The target is the anti-sigma F factor antagonist from Thermoanaerobacteraceae.

Target sequence: MGAKFSKKDSTLVVKIEGELDHHEAERVKRAIDEEYEKKSCKNMIFELKNLTFMDSSGIGVIIGRYKKVKNNGGKVAIVNANQHLKKVIEVSGLLRIIKCYNSLEEAIKDM

Starting nanobody, numbered sequentially along its chain: QVQLVESGGGLVQPGGSLRLSCAASRSSSSIYRMGWYRQAPGKERESVASHFSDGSTKYADSVKGRFTISRDNAKNTVYLQMNSLKPEDTAVYYCTTLDLRILERSWGQGTQVTVSS

The predicted pose of the binder on its target:
């Protein structure tokens, strides 16, 4: 599957679909970095409604983008992760640095 | 870290049934997801069925009502009961797990299922 992009104000919305594992991670990482820079975005929201699987490689993509956005003075959020993906996010420790929201609207309010 | 051994594949006529088994090398409370993927020749590997540690299950639309995933915790084994098999179910079926302790997916070697007259 891969990543699709939209922009809301200065926020890049990254919709990741399918599986984000070691097979897909590098391609998705490069696509996100290209779009983030091309559109001169500040913040980033990961829209995970249609993401069905994520492992440590996928967590690494998110952490790497968090560091990049933070260094640019922006904020990162995750929205619409299903219950099984939330479990992976929780045990990975990602919630210590990135908030999860149940809707894009809620995340945008904090941007 | 977890070794997976599949069995139960074979040749069957359309309308027939097969039961796949996947035994994990050891029990672990951190194995969150066990499931089956399949890959037909020339096609991408696709998820077929998943069984989560909370007891919930998920199925691909193409197999709903025909396939049933179950788990025997005492044997560290997950099963896929495949009924009403069709030629389009022909594929190599792979067992997979996700271990939350290391956030890594493990794969079995695969077992061939062939549905043909």
């Amino acid at each position: 599957m891969g990543a699709k992009f939209s922009k809301k104000d200065s926020t890049l919305v990254v919709k990741i679909e399918g599986e984000l594992d070691h097979h897909e991670a590098e391609r998705v990482k490069r696509a996100i970095d290209e779009e983030y820079e091309k559109k001169s975005c500040k913040n980033m929201i990961f829209e995970l409604k249609n993401l069905t699987f994520m492992d440590s490689s996928g967590i690494g993509v998110i952490i790497g983008r968090y560091k990049k956005v933070k260094n640019n003075g922006g904020k990162v959020a995750i929205v619409n992760a299903n219950q099984h993906l939330k479990k992976v996010i929780e045990v990975s420790g990602l919630l210590r640095i990135i908030k999860c929201y149940n809707s894009l609207e809620e995340a945008i309010k904090d941007m | 870290q977890v070794q997976l051994v599949e069995s139960g594949g074979g040749l069957v006529q359309p309308g027939g049934s097969l039961r796949l088994s996947c035994a994990a090398s050891r029990s672990s409370s951190s194995i969150y997801r066990m499931g089956w993927y399949r890959q037909a020749p020339g096609k991408e590997r696709e998820s077929v069925a998943s069984h989560f540690s909370d007891g919930s299950t998920k199925y691909a639309d193409s197999v709903k009502g025909r396939f049933t995933i179950s788990r025997d915790n005492a044997k560290n084994t997950v099963y896929l009961q495949m009924n009403s098999l069709k030629p389009e179910d022909t594929a190599v079926y792979y067992c997979t797990t996700l271990d939350l302790r290391i956030l890594e997916r493990s794969w079995g070697q695969g077992t061939q299922v062939t549905v043909s007259s």

All structures here are models, and every verdict on binding is a prediction drawn from them rather than a measurement.

## Candidate 1: positions 98 and 100

The binder's CDR3 takes two mutations, leucine 98 to phenylalanine and leucine 100 to isoleucine, and predicted binding is greatly improved over the starting sequence. Leu98 rests against target Phe53 alone, whereas Phe98 also reaches target Asp55 and Val88. Ile100 keeps the leucine's contacts with target Lys87 and Val91 and adds Val88.

Fuller coverage of this largely hydrophobic surface probably outweighs the loss of a hydrogen bond from binder Arg33 to the backbone of target Thr52, though neither mutation can be credited alone. Both are carried forward into the parent sequence, the best design so far, on which each new candidate is built.

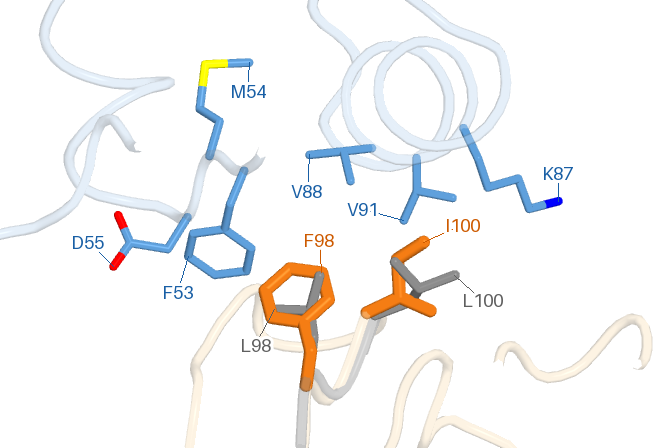
Leucine 98 to phenylalanine and leucine 100 to isoleucine, with old side chains in gray, new ones in orange, and target residues including Phe53, Val88 and Val91 in blue. The close-ups each come from a single predicted structure, whose polar contacts are dashed; the description keeps to bonds found in a majority of the models.

## Candidate 2: positions 52 and 56

Carrying phenylalanine 52 to glutamine and serine 56 to threonine in CDR2, the binder forms a predicted interaction weaker than that of the parent sequence. In the parent, binder Phe52 lies against target His84 and binder Ser56 hydrogen-bonds to it. Gln52 only grazes the histidine, Thr56 makes no lasting contact, and binder Tyr32 loses its own hydrogen bond to His84. These binder residues seem to hold the histidine as a group.

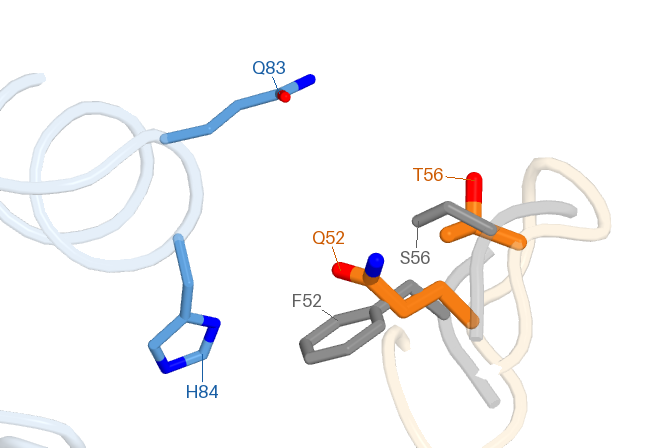
Phenylalanine 52 to glutamine and serine 56 to threonine, beside target Gln83 and His84.

## Candidate 3: positions 100 and 103

With isoleucine 100 to leucine and leucine 103 to glycine applied, binding is expected to fall sharply. In the parent's CDR3, Leu103 sits against target Ser56 and Ser92, and its backbone hydrogen-bonds to that of target Ser56. The candidate cannot be placed reliably on the target, so its contacts are unknown. Glycine removes a hydrophobic side chain and may loosen the loop, while the reversion at position 100 may give up target Val88.

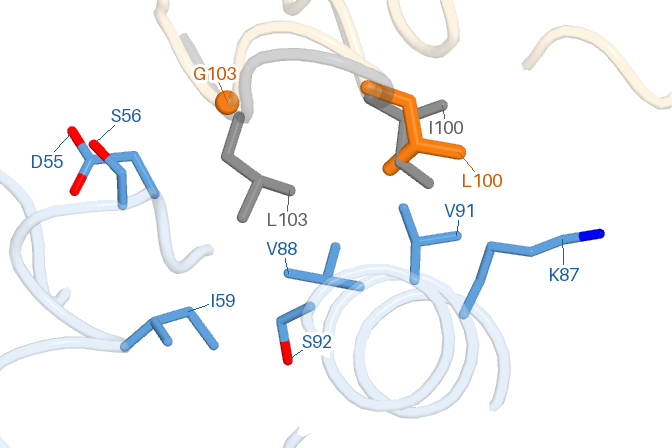
Isoleucine 100 to leucine and leucine 103 to glycine, with target Ser56, Val88, Val91 and Ser92.

## Candidate 4: positions 33 and 52

Mutating arginine 33 to isoleucine and phenylalanine 52 to leucine leads to a predicted loss of affinity. Binder Arg33, in CDR1, only brushes target Phe53 in the parent, and neither Ile33 nor Leu52 holds a contact with the target. Leucine is hydrophobic but lacks a flat ring, which may be what suits phenylalanine to target His84.

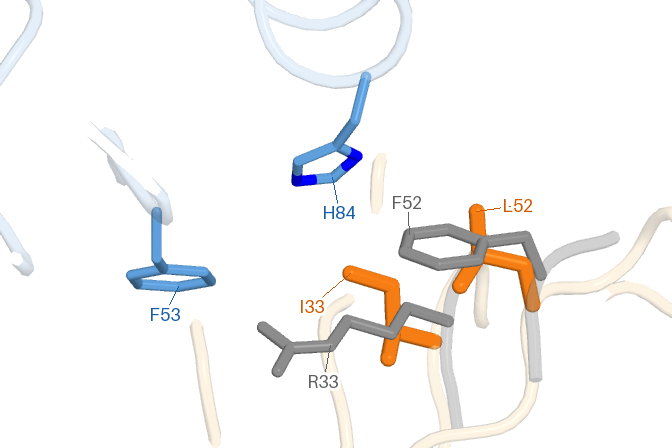
Arginine 33 to isoleucine and phenylalanine 52 to leucine, with target Phe53 and His84.

## Candidate 5: positions 102 and 105

The candidate with isoleucine 102 to leucine and arginine 105 to tryptophan, both in CDR3, is severely impaired in predicted binding. Binder Arg105 forms salt bridges with target Glu19 and Asp21 and leans on target Phe53. Tryptophan has no charge to offer these acids, and the binder adopts a different pose, with Trp105 against target Ser10 and Thr11. Position 102 gives up only a glancing contact with target Ser56, so the lost salt bridges are the likelier cause.

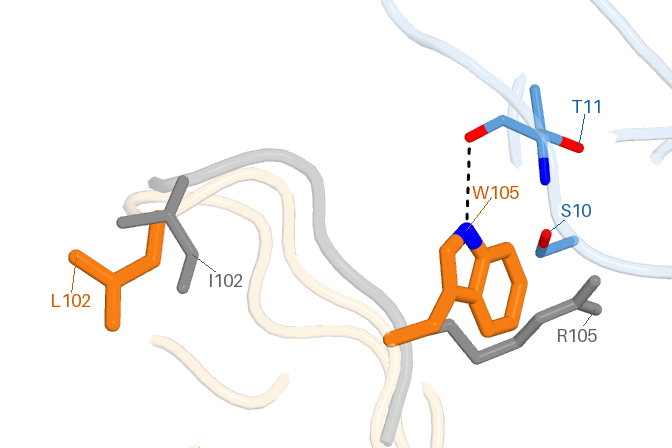
Isoleucine 102 to leucine and arginine 105 to tryptophan, with target Ser10 and Thr11 and the parent laid onto the candidate's pose.

## Candidate 6: positions 32 and 105

Carrying tyrosine 32 to phenylalanine and arginine 105 to serine, the binder has a far weaker modelled interaction than the parent sequence. In CDR1, Phe32 still lies against target His84 and Lys87 but lacks the hydroxyl for a hydrogen bond to His84. Ser105 loses the salt bridges and merely skims target Asp55.

Binder Arg33 now pairs with target Glu19 and meets Phe53, apparently without making up the difference. Binder Leu103 also loses its packing against target Ser56, and binder Glu44 comes near the like-charged target Glu24.

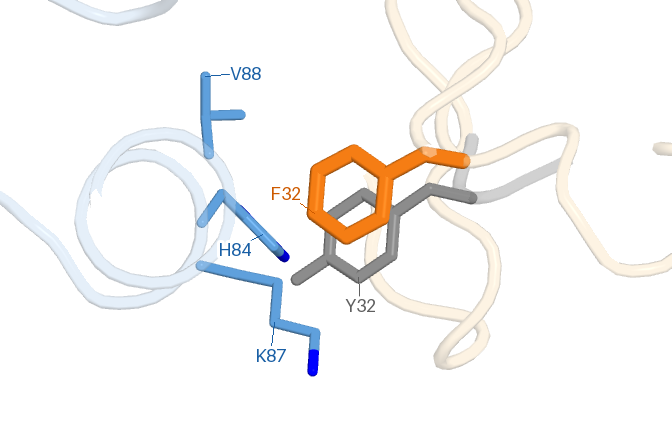
Tyrosine 32 to phenylalanine, beside target His84, Lys87 and Val88.

## Candidate 7: positions 33 and 103

With arginine 33 to methionine and leucine 103 to valine applied, predicted binding is greatly reduced. Binder Met33 has no stable contact. Val103 keeps the backbone hydrogen bond to target Ser56 but trades target Ser92 for Asp55, which binder Phe98 ceases to contact. The backbone bond alone seems insufficient here, and the shorter valine may lack the reach that this position needs.

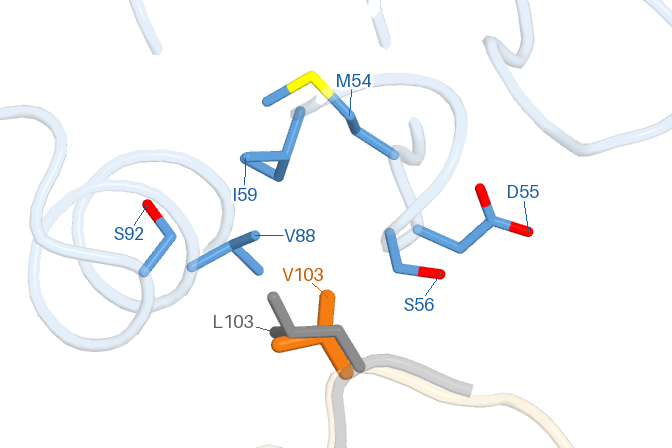
Leucine 103 to valine, with target Asp55, Ser56, Ile59 and Ser92.

## Candidate 8: positions 52 and 56

Mutating phenylalanine 52 to alanine and serine 56 to alanine in the binder brings a predicted loss of affinity. Neither methyl group engages the target, and binder Tyr32 again loses its hydrogen bond to target His84. Binder Phe98 gains a contact with that histidine, as it also does in candidate 2, but this appears to be a poor substitute for the CDR2 contacts.

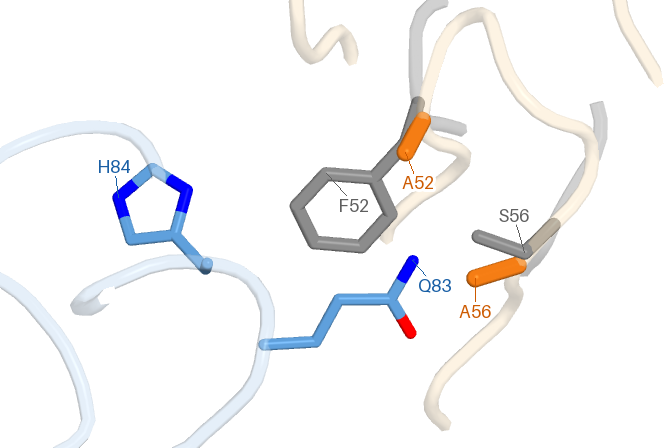
Phenylalanine 52 to alanine and serine 56 to alanine, beside target Gln83 and His84.

## Candidate 9: positions 100 and 102

The candidate with isoleucine 100 to threonine and isoleucine 102 to tyrosine is impaired in modelled binding. Binder Ile100 spans target Lys87, Val88 and Val91, while the smaller, more polar threonine retains only Val91, probably a poorer match for this helix face. Tyr102 stays as marginal to target Ser56 as the isoleucine. Nearby, binder Glu104 moves away from the like charge of target Asp55 but loses its hydrogen bond to target Ser56.

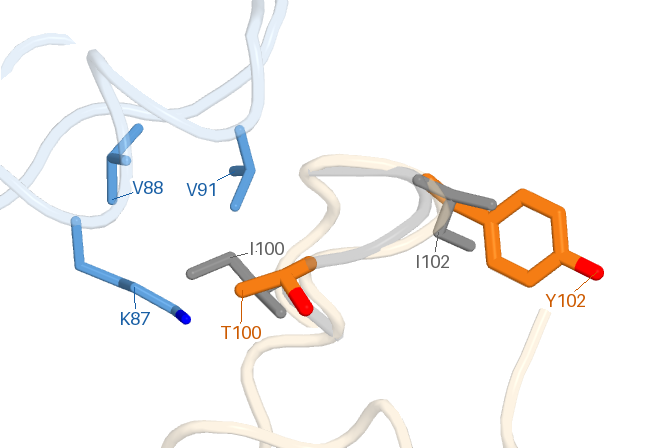
Isoleucine 100 to threonine and isoleucine 102 to tyrosine, with target Lys87, Val88 and Val91.

## Candidate 10: positions 32 and 105

Carrying tyrosine 32 to glutamine and arginine 105 to aspartate, the binder is predicted to interact far more weakly than the parent sequence. No dependable arrangement of the complex emerges, so any explanation rests on the parent. Aspartate would put a negative charge near target Glu19 and Asp21, and glutamine would remove the ring that lies against target His84 and Lys87.

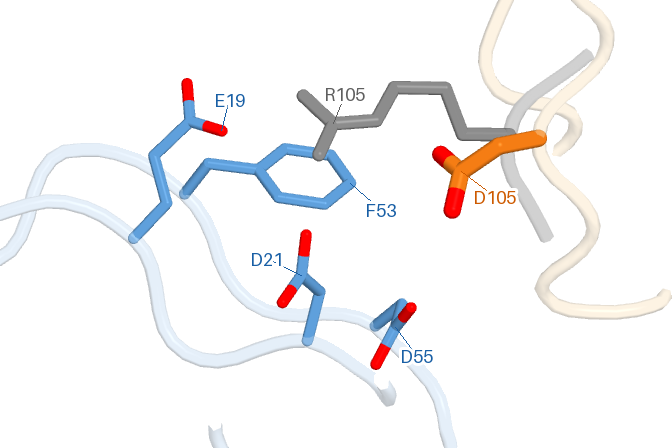
Arginine 105 to aspartate, laid onto the parent's pose, with target Glu19, Asp21, Phe53 and Asp55.

## Candidate 11: positions 100 and 105

With isoleucine 100 to methionine and arginine 105 to valine applied, binding is expected to drop steeply. The binder's placement is again uncertain. Valine cannot form salt bridges to target Glu19 and Asp21, and flexible methionine may fit the target helix less snugly than isoleucine. Aromatic, polar, acidic and aliphatic replacements of binder Arg105 all accompany large losses, which suggests that its charge matters, although each comes with a second mutation.

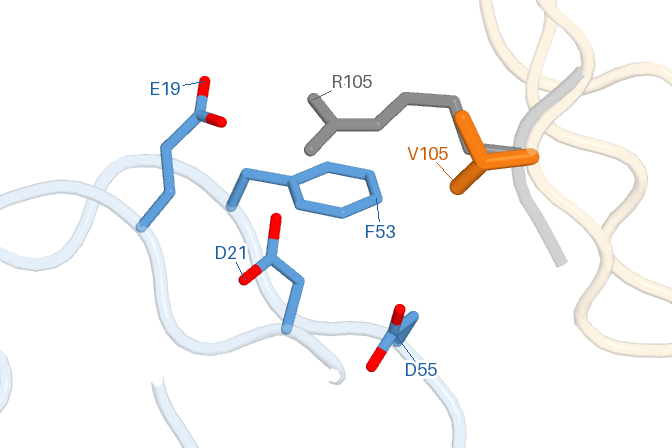
Arginine 105 to valine, laid onto the parent's pose, with target Glu19, Asp21, Phe53 and Asp55.

## Candidate 12: positions 58 and 103

Mutating lysine 58 to isoleucine and leucine 103 to phenylalanine gives a predicted gain in affinity. Binder Phe103 preserves the backbone hydrogen bond to target Ser56 and the contacts with target Ser56 and Ser92, and it extends to target Ile59, Val88 and Val91. The larger ring plausibly fills the hydrophobic space between these helical segments better than leucine.

In CDR2, Lys58 has no settled contact and Ile58 only grazes target His84, so position 103 is the likelier, though unproven, source of the gain. Both mutations join the parent sequence.

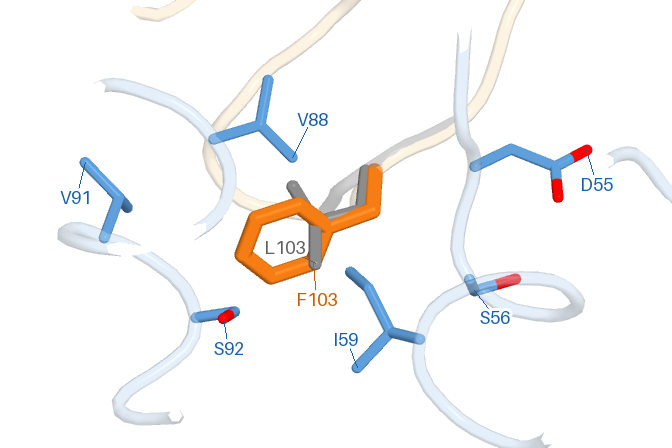
Leucine 103 to phenylalanine, with target Ser56, Ile59, Val88, Val91 and Ser92.

## Candidate 13: positions 98 and 103

The candidate with phenylalanine 98 to glycine and phenylalanine 103 to leucine is heavily impaired in predicted binding relative to the new parent sequence. Its position on the target is unresolved. Glycine deletes the ring that covers target Phe53, Asp55 and Val88. Since leucine at 103 supports a defined complex in the earlier parent, the emptied position 98 probably accounts for much of the loss.

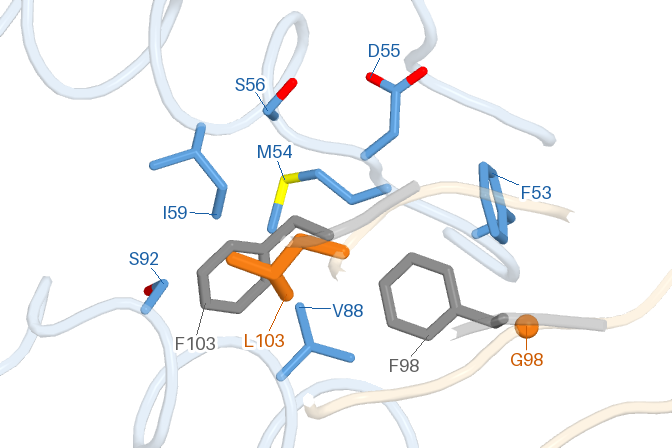
Phenylalanine 98 to glycine and phenylalanine 103 to leucine, with target Phe53, Asp55, Ile59 and Val88.

## Candidate 14: positions 32 and 98

Carrying tyrosine 32 to leucine and phenylalanine 98 to serine, the binder forms a much weaker computed interaction than the parent sequence. The model offers no trustworthy contacts to inspect. Leucine cannot reproduce the tyrosine's hydrogen bond to target His84, and small, polar serine would likely leave target Phe53 and Val88 poorly covered.

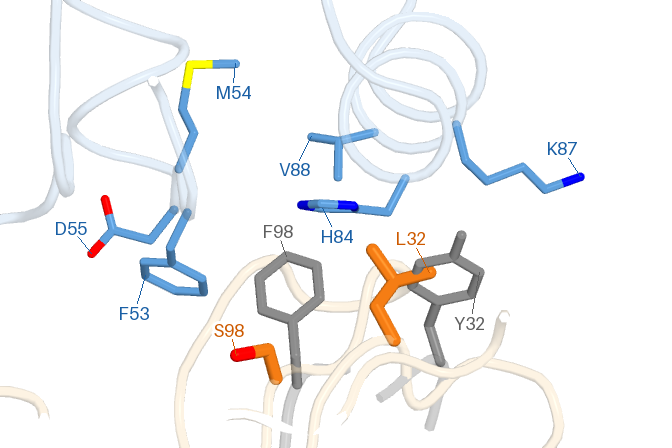
Tyrosine 32 to leucine and phenylalanine 98 to serine, with target Phe53, His84, Lys87 and Val88.

## Candidate 15: positions 52 and 54

With phenylalanine 52 to leucine and aspartate 54 to glutamate applied, predicted binding is reduced. The CDR2 contacts shift from target His84 to its neighbour Gln83. Binder Leu52 and Glu54 both rest against Gln83, and Glu54 and binder Ser56 hydrogen-bond to it. Binder Arg33 and Phe98 now touch His84, but the histidine loses its hydrogen bonds to binder Tyr32 and Ser56. The new bonds to Gln83 seem to be worth less than the original grip on His84.

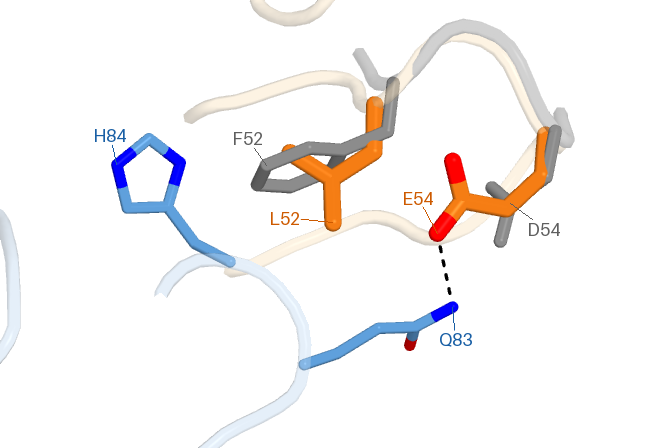
Phenylalanine 52 to leucine and aspartate 54 to glutamate, beside target Gln83 and His84.

## Candidate 16: positions 32 and 56

Mutating tyrosine 32 to histidine and serine 56 to leucine in the binder produces a large predicted loss of affinity. His32 maintains the contact with target Lys87, and Leu56 just brushes target His84, but neither hydrogen-bonds to that histidine as the parent's residues do. The loss of both hydroxyl groups is a plausible cause.

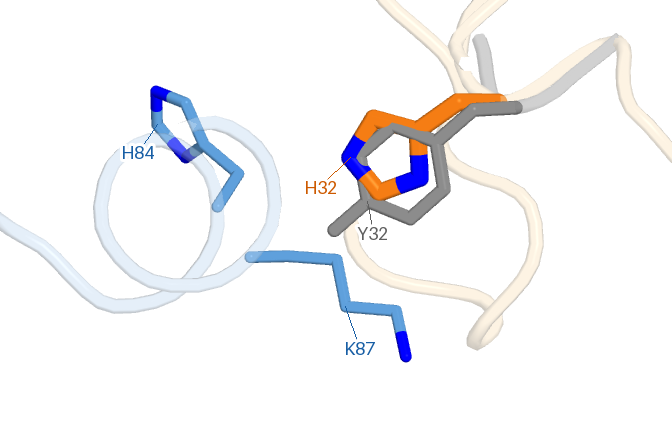
Tyrosine 32 to histidine, beside target His84 and Lys87.

## Candidate 17: positions 32 and 56

The candidate with tyrosine 32 to serine and serine 56 to tyrosine is impaired in predicted binding. Binder Ser32 has a hydroxyl but seems too short to reach the target, and Tyr56 lies against target His84 without the serine's hydrogen bond. Binder Asp54 gains a hydrogen bond to His84, which, together with the new ring contact, may explain why the loss is milder than in candidate 16.

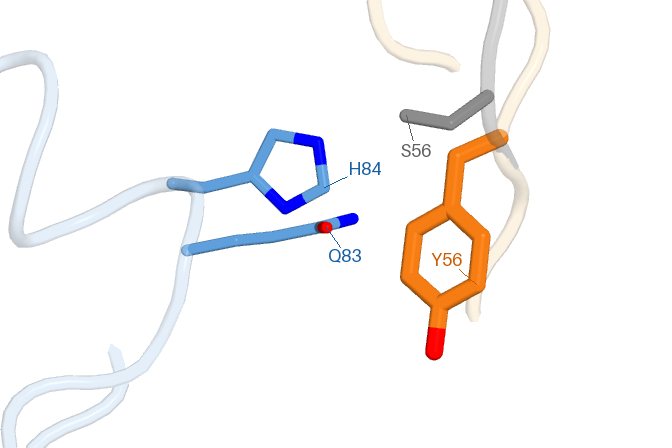
Serine 56 to tyrosine in the binder, beside target Gln83 and His84.

## Candidate 18: positions 33 and 54

Carrying arginine 33 to serine and aspartate 54 to glutamate, the binder has a weaker modelled interaction than the parent sequence. Ser33 gives up the arginine's faint contacts with target Thr52 and Phe53, while Glu54 exchanges a light touch on target His84 for a hydrogen bond to target Gln83. These small changes do not readily explain the result.

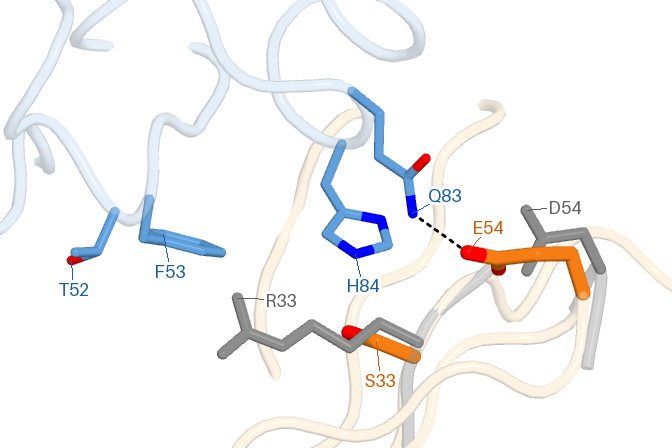
Arginine 33 to serine and aspartate 54 to glutamate, with target Thr52, Phe53, Gln83 and His84.

## Candidate 19: positions 33 and 98

With arginine 33 to methionine and phenylalanine 98 to leucine applied, binding is predicted to be far lower. Binder Met33 settles against target Phe53, but Leu98 contacts only Phe53, as in the starting nanobody, and gives up target Asp55 and Val88. Binder Glu104 no longer lies near the like charge of Asp55, which does not rescue the candidate. The missing ring is a reasonable explanation, although Met33 also appears in the large loss of candidate 7 and may contribute.

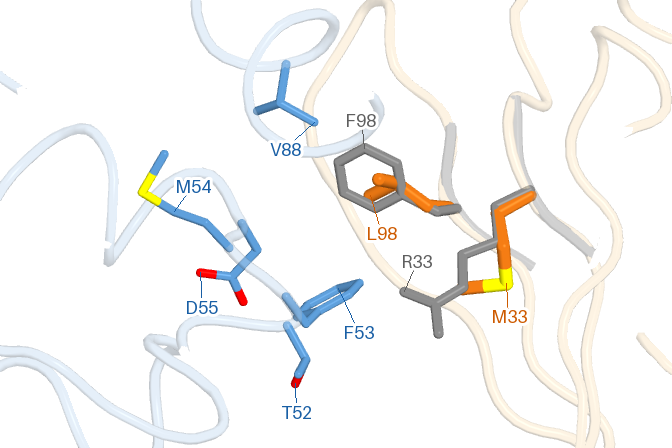
Arginine 33 to methionine and phenylalanine 98 to leucine, with target Thr52, Phe53, Asp55 and Val88.

## The resulting design

Candidate 12 is the best design overall, with a confidently modelled interface and predicted binding far better than that of the starting nanobody. It carries lysine 58 to isoleucine, leucine 98 to phenylalanine, leucine 100 to isoleucine and leucine 103 to phenylalanine.

Final sequence: QVQLVESGGGLVQPGGSLRLSCAASRSSSSIYRMGWYRQAPGKERESVASHFSDGSTIYADSVKGRFTISRDNAKNTVYLQMNSLKPEDTAVYYCTTFDIRIFERSWGQGTQVTVSS

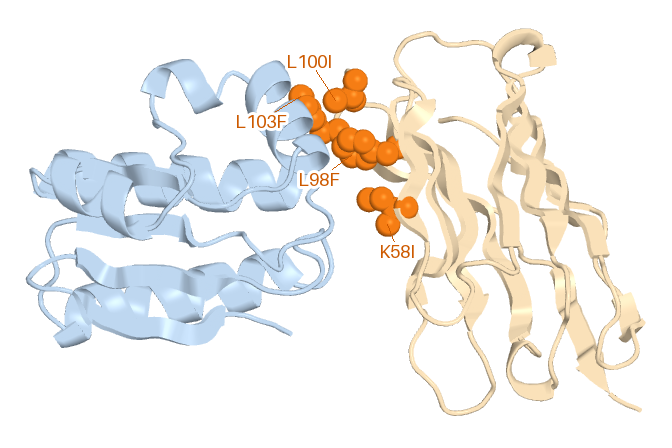
The whole final complex, with the target in pale blue, the binder in pale orange and the side chains that differ from the start as orange spheres.

## What the target wants from a binder

Because the mutations come in pairs, preferences at single positions are inferences. The predictions favor large hydrophobic side chains in CDR3 that converge on target Val88. Binder Phe98 links it to target Phe53, Ile100 to target Lys87 and Val91, and Phe103 to target Ile59, Val91 and Ser92, while the backbone at 103 hydrogen-bonds to target Ser56.

Around this core, they favor specific polar partners. Target Glu19 and Asp21 are best met by the positive charge of binder Arg105, with framework Tyr37 also hydrogen-bonding to Glu19. Target His84 is best held by hydrogen bonds from binder Tyr32 and Ser56 and by the ring of Phe52. Binder Glu104 hydrogen-bonds to target His22 and Ser56 despite lying near target Asp55, but neither it nor Tyr37 is tested by mutation.

The predictions disfavor smaller or polar side chains at binder positions 98, 100 and 103, a neutral or acidic residue at 105, and mutations that loosen the hold on target His84 or trade it for Gln83. They also favor keeping binder Arg33: its contacts are faint, yet every candidate that replaces it is predicted to bind less well.